The target is a GNAT family acetyltransferase from Pseudoramibacter alactolyticus.

Target sequence: MKGRFEIVEIRMQAGLPPDARTIRQTVFVDEQGFHDEFDALDKTATHLVAYENNQAVGCCRFYRDASGAYHIGRIAVIRTHRGEGFGAQMVMAAEKVLKGRGVPILQLSAQVRVQSFYEKLGYAAKGENYLDEFCEHITMEKTLA

Starting binder, a 63-residue minibinder: QNENNIITWIFLISPDGRRIDIIIEYDKETGELTIRIYVYENGKLVAKREFDSLEAAAEFLSQ

The two are predicted to dock like this:
């Protein structure tokens, strides 16, 4: 297989990587003003970090809750790299892993202002909007099986 | 729930509609290596291969 390609690396591992902590601090805390960004789930969740030219540019995590349902969240891309598809690539990478493990449904809580991003990825709204801190959120889900 | 595997995903994306997804999974406990390669043309999967060595995967990609 030959040709010129754009190269993206995504690393996935259990436990919060330092690069993911830095990105979430910058995006969710410093830029967006959320509080209590880091939680106990960070120790057991599976985290993804996207790299371009050895620079960490995006992250997300997924975890299984007490009922057995799977959630993806903390999806962030640094400002300089937004609009280039890194968020979609990380979400789709997580979906492929979970589908391979037989997970039937993946859920997320989206800020309503970016609901269309997840709709383009095949997520559908489930339930009504709700307020989380200062902005509206909506639960969305996608069937993987 | 907690996975001890390290997974590296490499996406080779071409503007002409070709895409190659390379998933390298390494089990830290057993030392097992799995490499899965998915080749897409215009969004359609046209090849899927699995290897247990980097050499074999690289040989496939060089075709």
């Amino acid at each position: 297989m030959k040709g010129r390609f754009e190269i993206v690396e995504i690393r996935m591992q259990a436990g919060l990587p330092p690069d993911a902590r830095t990105i979430r601090q910058t995006v969710f805390v410093d830029e967006q003003g959320f509080h209590d960004e880091f939680d106990a789930l960070d120790k057991t969740a599976t985290h993804l970090v996207a790299y371009e030219n050895n620079q960490a540019v995006g992250c997300c995590r997924f975890y299984r809750d007490a009922s057995g349902a799977y959630h993806i969240g903390r999806i962030a891309v640094i400002r300089t790299h937004r609009g280039e598809g890194f968020g979609a690539q990380m979400v789709m990478a997580a979906e492929k892993v979970l589908k391979g493990r037989g997970v039937p449904i993946l859920q997320l809580s989206a800020q309503v202002r970016v609901q269309s991003f997840y709709e383009k990825l095949g997520y559908a709204a489930k339930g009504e909007n709700y307020l989380d801190e200062f902005c509206e959120h909506i639960t969305m889900e996608k069937t993987l099986a | 729930q907690n996975e001890n595997n390290i997974i590296t995903w490499i996406f080779l994306i071409s503007p002409d509609g070709r895409r190659i997804d390379i998933i390298i999974e390494y089990d830290k406990e057993t030392g097992e290596l799995t490499i899965r390669i998915y080749v897409y043309e215009n969004g359609k999967l046209v090849a899927k291969r699995e290897f247990d060595s980097l050499e074999a995967a690289a040989e496939f990609l060089s075709q």

All structures and changes in binding described here are computed predictions, and none has been checked by measurement.

Q: The starting binder cannot be placed reliably on the target, so Trp9, in its first strand, has no contacts to go by. What does W9F do?

A: The modelled interaction gets stronger, and this mutant becomes the template, the design on which further mutations are made. Phe9 forms a backbone hydrogen bond with target Ile10 and nestles against that residue and the target's helical Ala93 and Val97. A phenyl ring probably fits this hydrophobic patch between strand and helix better than the larger indole.

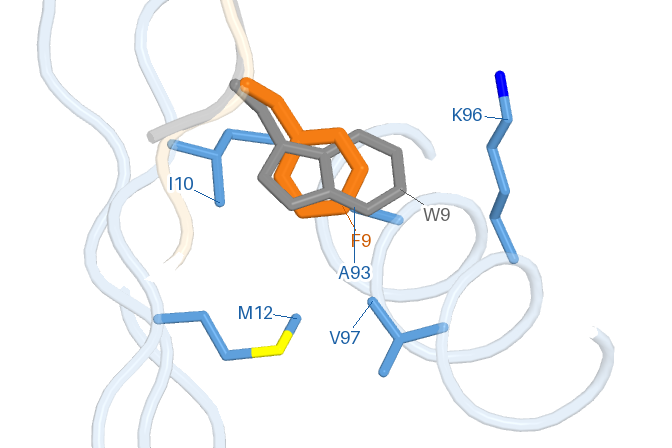
W9F beside target Ile10, Met12, Ala93, Lys96 and Val97, with the old side chain in gray, the new one in orange and target residues in blue. These views use one predicted model apiece and draw its polar contacts as dashes; the text goes by what most predictions agree on, which may be fewer bonds.

Q: In the binder's second strand, Ile20 grazes target Phe5 and Ile23 leans on target Lys96. How does I20V/I23V fare?

A: It performs about the same in silico, and the template is unchanged. Val20 has no lasting contact with the target, and Val23 only brushes Lys96. The methyl groups lost here appear to contribute little.

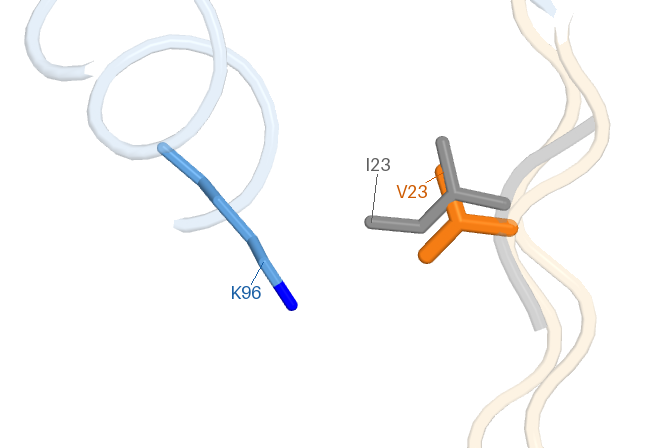
I23V next to target Lys96.

Q: Binder Thr8, in the first strand, rests against target Glu9, while Ile20 skims target Phe5. What comes of T8Y/I20Y?

A: The modelled interaction gets weaker, so both mutations are dropped. Tyr8 reaches target Glu9 and Arg11, while Tyr20 finds no stable partner. Binder Phe9 also gains contact with target Lys96, and binder Pro15 with target Phe5. These added contacts do not explain the loss, which could come from either tyrosine.

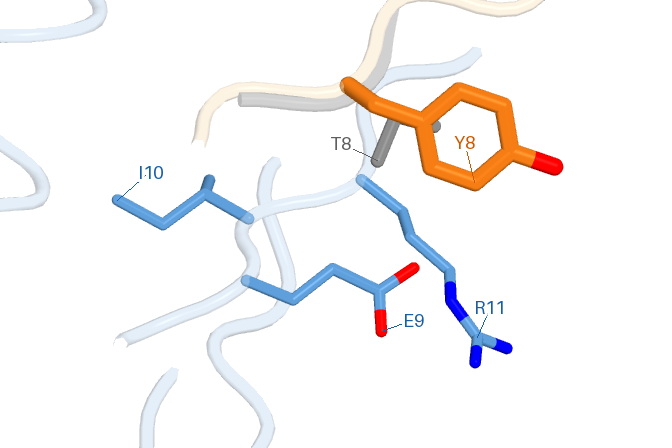
T8Y with target Glu9, Ile10 and Arg11.

Q: Binder Leu12, in the first strand, lies against target Phe5 and Ile7. Glu3, in the N-terminal loop, grazes target Arg101, and Tyr38, in the third strand, grazes target Lys96. What is the effect of E3V/L12W/Y38Q?

A: This mutant underperforms the template by a wide margin in silico and is discarded. It has no dependable placement on the target. Leu12 had the most substantial contacts of the three, so an oversized tryptophan is a plausible cause, though the mutations cannot be separated.

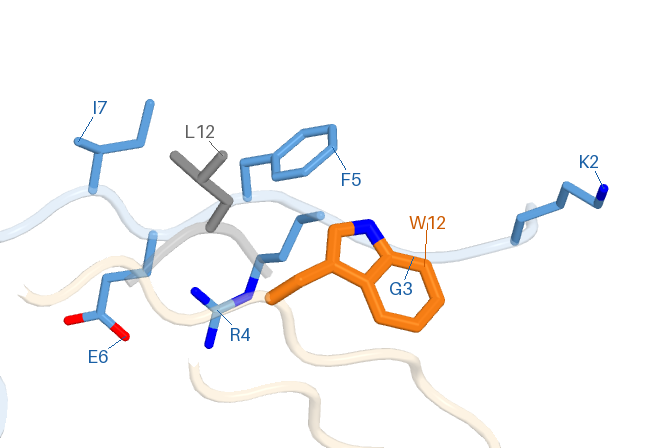
L12W beside the target stretch from Lys2 to Ile7.

Q: Binder Ile7, in the first strand, shares a backbone hydrogen bond with target Met12 and touches both Met12 and Val97. Leu12 covers target Phe5 and Ile7, and Tyr38 lightly meets target Lys96. What happens with I7D/L12R/Y38W?

A: The modelled interaction gets much weaker, and the template stays. No trustworthy complex emerges. Two hydrophobic side chains that faced hydrophobic partners now carry charges, which are costly to strip of water. That is the likeliest explanation, although Trp38 may contribute.

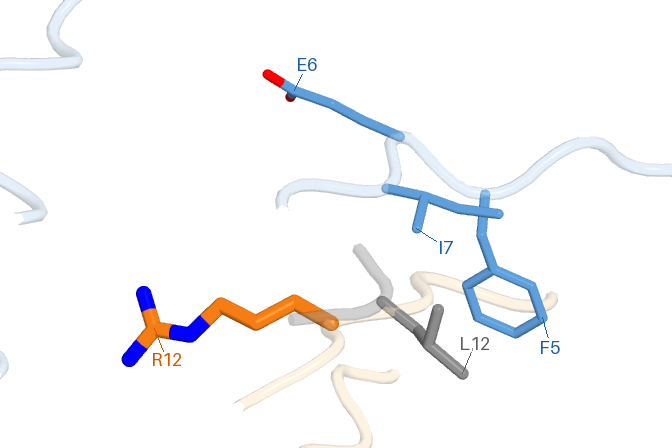
L12R overlaid on the template's pose, near target Phe5, Glu6 and Ile7.

Q: Binder Phe11, in the first strand, pairs its backbone with target Val8 and lays its ring over Val8 and Ile10. Asn2, in the terminal loop, just reaches target Arg101. How does N2Q/F11W compare?

A: It underperforms in silico and is set aside. Its position on the target becomes uncertain. The indole may be too large for the space beside the target strand, but an effect of Gln2 cannot be excluded.

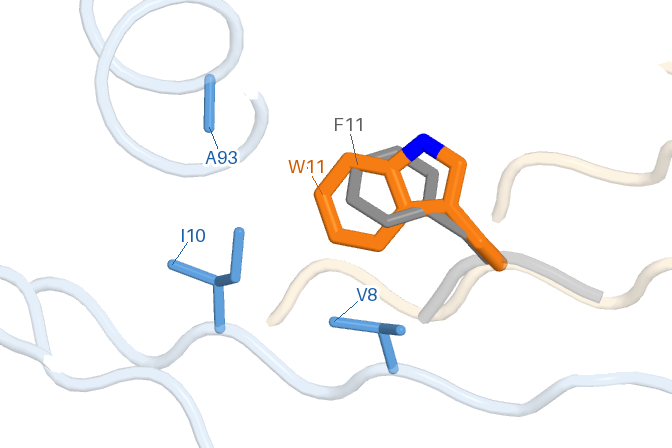
F11W overlaid on the template's pose, with target Val8, Ile10 and Ala93.

Q: F11Y adds a hydroxyl to that same binder ring over target Val8 and Ile10. What follows?

A: The modelled interaction is essentially unchanged, so the template keeps Phe11. Tyr11 preserves the backbone bond to Val8 and the contacts with Val8 and Ile10. The hydroxyl seems to be accommodated without adding anything useful.

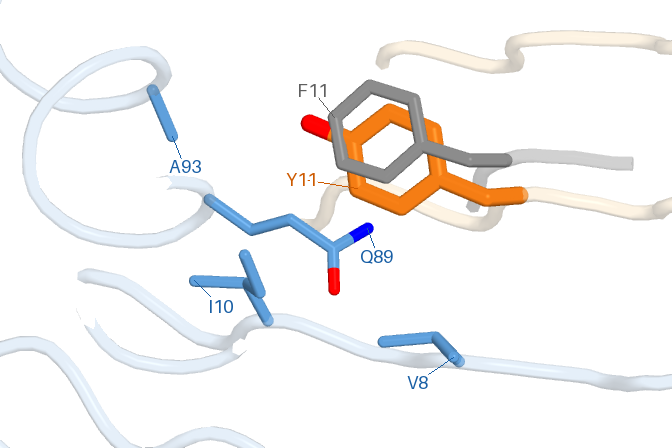
F11Y among target Val8, Ile10, Gln89 and Ala93.

Q: Binder Gln1, at the tip of the terminal loop, brushes target Arg101, and Phe9 sits among target Ile10, Ala93 and Val97. What does Q1Y/F9H bring?

A: The modelled interaction weakens, and neither mutation is kept. The binder no longer has a well-defined placement. Histidine is smaller and more polar than phenylalanine, so it probably suits this greasy patch poorly. Tyr1 may share the blame, but the result agrees with position 9 being selective even among rings.

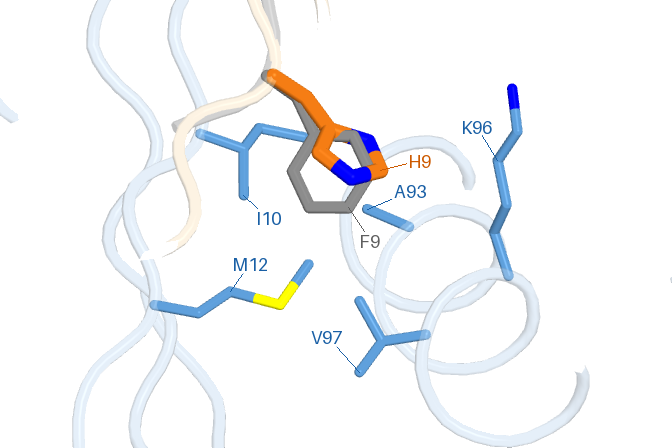
F9H with target Ile10, Met12, Ala93, Lys96 and Val97.

Q: In the binder's first strand, Leu12 and Ser14 both touch target Phe5, and Leu12 also meets target Ile7. Where does L12N/S14K lead?

A: The mutant falls far behind in silico, leaving the template in place. It cannot be docked with any certainty. Asparagine is close to leucine in size but offers a polar amide to two hydrophobic partners. The long, charged Lys14 may also be unwelcome beside Phe5.

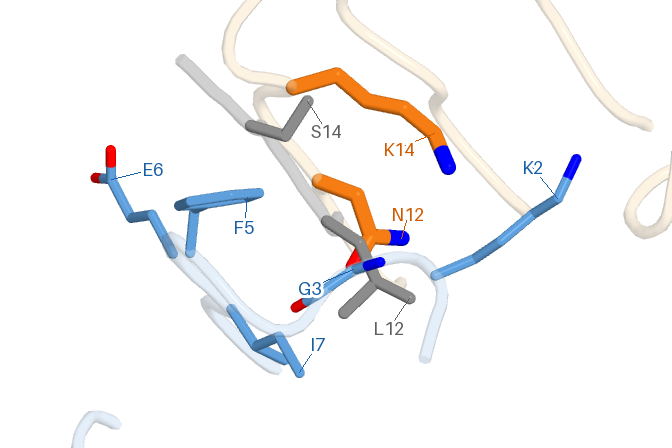
L12N and S14K near target Lys2, Gly3, Phe5, Glu6 and Ile7.

Q: Binder Asn5, in the terminal loop, skims target Met12 and Gln13. Ile7 pairs with target Met12 and touches target Val97, while Tyr38 grazes target Lys96. What is the result of N5D/I7L/Y38I?

A: It underperforms in silico and is not carried forward. Again there is no reliable complex to inspect. Leucine is as hydrophobic as isoleucine but lacks the beta branch that favors strands, so shape may matter at position 7. Asp5 or Ile38 could also be responsible.

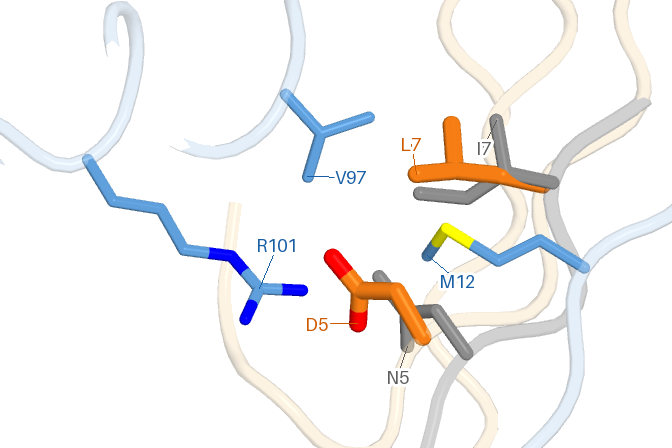
I7L and N5D with target Met12, Val97 and Arg101.

Q: Binder Glu3 and Ile20 make glancing contact with target Arg101 and Phe5, respectively, and Leu12 sits against target Phe5 and Ile7. How does E3F/L12A/I20A turn out?

A: The modelled interaction gets weaker, so the template stands. The binding arrangement is left unresolved. Alanine probably cannot cover the surface that Leu12 did, and removing much of Ile20 or putting a ring in the loop may add to the cost.

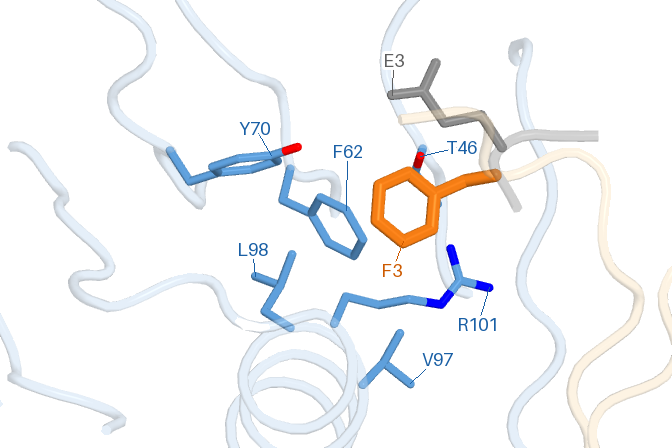
E3F with target Thr46, Phe62, Tyr70, Val97, Leu98 and Arg101.

Q: Along the binder's first strand, Ile6 brushes target Arg11, Met12 and Gln13. Phe11 pairs with target Val8 and covers Val8 and Ile10, and Ile13 has a backbone bond to target Glu6. What does I6D/F11I/I13R do?

A: This mutant outperforms the template in silico and replaces it, with all three mutations. Asp6 grazes Met12 and Gln13. Ile11 keeps the backbone bond, but its side chain now meets the target's helical Gln89. Arg13 stays paired with Glu6.

The contacts do not clearly explain the gain. Arg13 could be attracted to the acidic Glu6, though no salt bridge appears, and polar residues may suit positions 6 and 13 better than isoleucines with little to bury against.

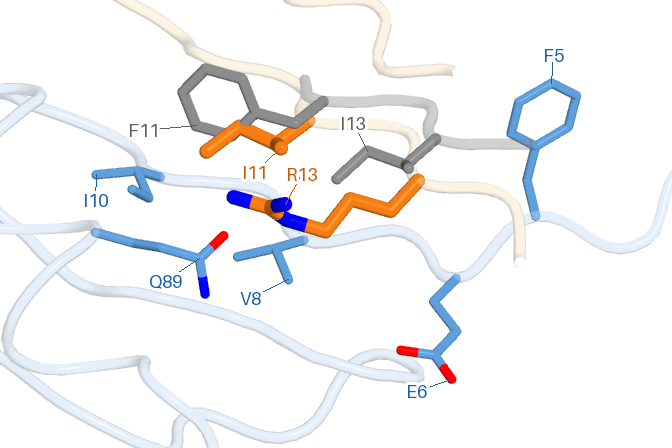
F11I and I13R beside target Phe5, Glu6, Val8, Ile10 and Gln89.

Q: Binder Ile11 now pairs with target Val8 and touches target Gln89. What happens when I11Y puts a ring there?

A: The two are about level in silico, and Ile11 stays. Tyr11 retains the backbone bond and lies over target Val8 and Ile10, while binder Arg18 gains contact with target Phe5. Since tyrosine matches both phenylalanine and isoleucine here, the preceding gain probably owes more to Asp6 or Arg13.

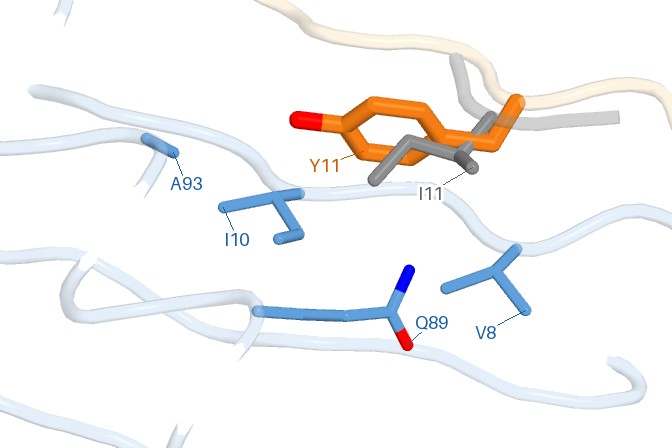
I11Y with target Val8, Ile10, Gln89 and Ala93.

Q: T8S removes a methyl group from binder Thr8, which rests against target Glu9. What is the effect?

A: The modelled interaction gets weaker, and Thr8 is retained. Ser8 makes a hydrogen bond to Glu9, but that bond has to compete with water. Threonine's compact, branched shape probably supports the strand and fits against Glu9 better, which would also be consistent with the earlier Tyr8 mutant.

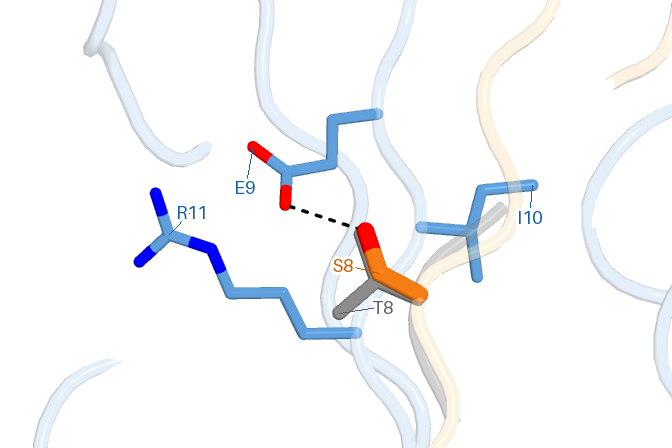
T8S near target Glu9, Ile10 and Arg11.

Q: Binder Asn4, in the terminal loop, skims target Ala14, and Arg13 pairs its backbone with target Glu6. How does N4V/R13E perform?

A: It underperforms in silico, so the template is kept. Val4 gains contact with target Ala14 and Thr46, and Glu13 preserves the backbone bond. The charge reversal puts an acid opposite Glu6, and repulsion is a reasonable explanation, though Val4 is not tested separately.

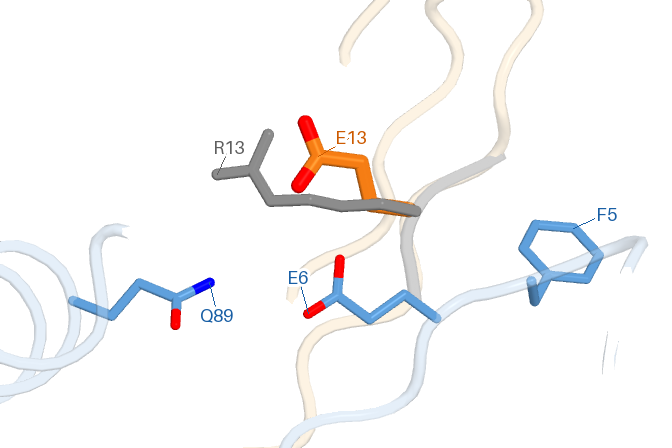
R13E with target Phe5, Glu6 and Gln89.

Q: In this template, binder Tyr38 leans from the third strand onto Lys96 of the target's helix. What comes of Y38E?

A: The modelled interaction gets stronger, and Glu38 enters the template. It forms a salt bridge with Lys96, while binder Ile11 loses its contact with target Gln89. As the only mutation, Y38E earns the credit, most likely because a carboxylate complements the lysine's charge better than an aromatic ring does.

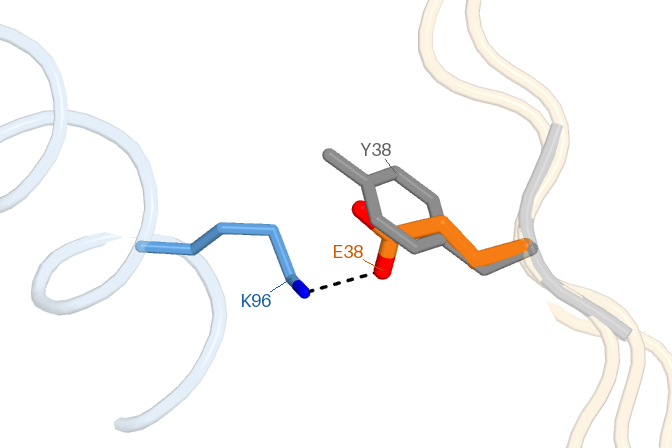
Y38E next to target Lys96.

Q: Binder Glu3 now hydrogen-bonds to target Tyr70 and lies against target Arg101. What does E3P do to this part of the loop?

A: It makes no appreciable difference in silico, and Glu3 remains. Pro3 gives up the Tyr70 bond but has a backbone hydrogen bond to Arg101. One interaction may offset the other, so the acidic side chain seems dispensable.

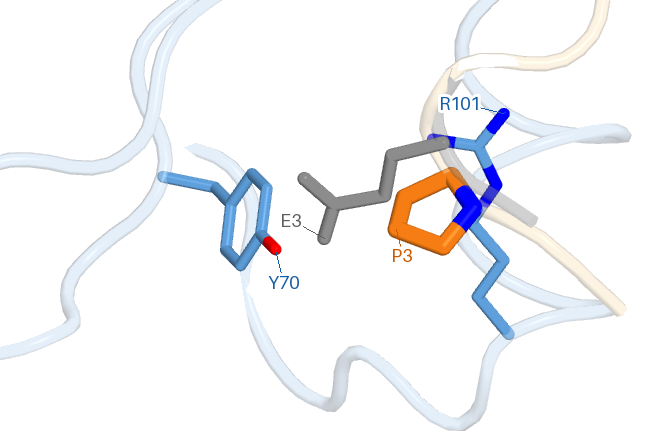
E3P with target Tyr70 and Arg101.

Q: Binder Leu12 touches target Phe5 and Ile7, and Glu38 forms a salt bridge to target Lys96. How does L12F/E38Q fare?

A: The modelled interaction weakens, and both mutations are rejected. Phe12 keeps the same partners as leucine. Gln38 offers Lys96 only a neutral hydrogen bond, and binder Arg19 now lies near that lysine, positive against positive. The lost charge pairing is the likely cause, although the larger Phe12 may also fit less well.

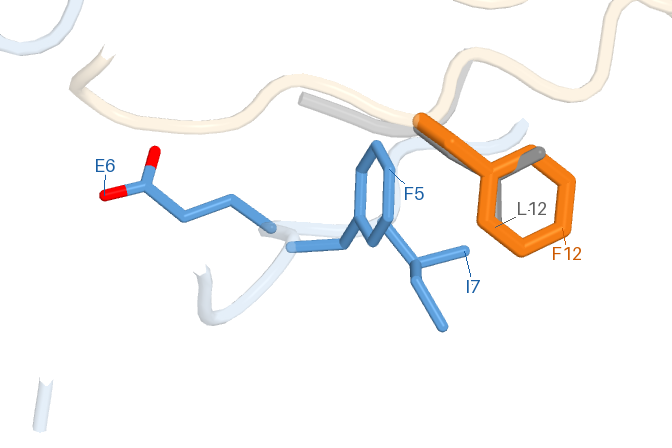
L12F beside target Phe5, Glu6 and Ile7.

Q: Binder Gln1 grazes target Arg101, while Lys48, in the fourth strand, has no persistent contact with the target. What happens with Q1S/K48V?

A: The mutant outperforms in silico and becomes the template. Ser1 forms a hydrogen bond with Arg101, and Val48 makes no lasting target contact. The new bond may secure the binder's terminus, and valine may stabilize its strand, but their contributions cannot be told apart.

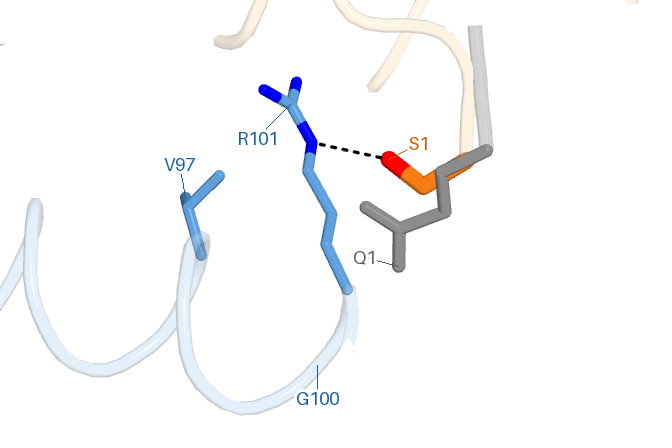
Q1S near target Val97, Gly100 and Arg101.

That mutant, Q1S/I6D/W9F/F11I/I13R/Y38E/K48V relative to the start, is the best design overall. It far outperforms the starting binder in silico and has a confidently predicted interface.

Final binder: SNENNDITFIILRSPDGRRIDIIIEYDKETGELTIRIEVYENGKLVAVREFDSLEAAAEFLSQ

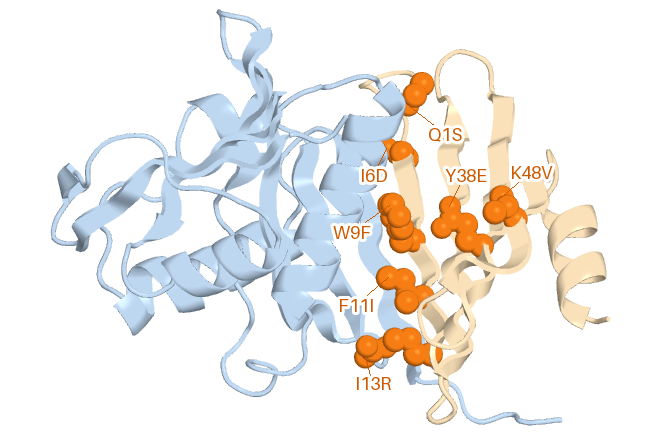
The whole final complex, with the target in pale blue, the binder in pale orange and the side chains that differ from the start as orange spheres.

For this target, the predictions favor a binder strand running antiparallel to the target's own, with binder positions 7, 9, 11 and 13 making backbone bonds to target Met12, Ile10, Val8 and Glu6. Well-fitted hydrophobic side chains flank this pairing. The clearest case is Phe9, which in the final design meets target Ala93, Lys96 and Val97. Binder Ile7 against target Met12 and Val97, and binder Leu12 against target Phe5 and Ile7, also look worth keeping. Every mutant that alters either is predicted to be weaker, though always alongside other mutations. Position 11 accepts phenylalanine, tyrosine or isoleucine, and position 8 prefers threonine to serine.

Around that core, the predictions favor an acid at binder position 38 to pair with target Lys96. More tentatively, they favor arginine at 13 opposite target Glu6, aspartate at 6, and an N-terminal loop that hydrogen-bonds to target Arg101.

They argue against tryptophan at position 9 and, less directly, against histidine there, tryptophan at 11 or 12, polar or charged residues at 7 and 12, and an acid at 13. Like charges near the target's lysines are probably also best avoided, although the final design still has binder Arg18 close to target Lys2.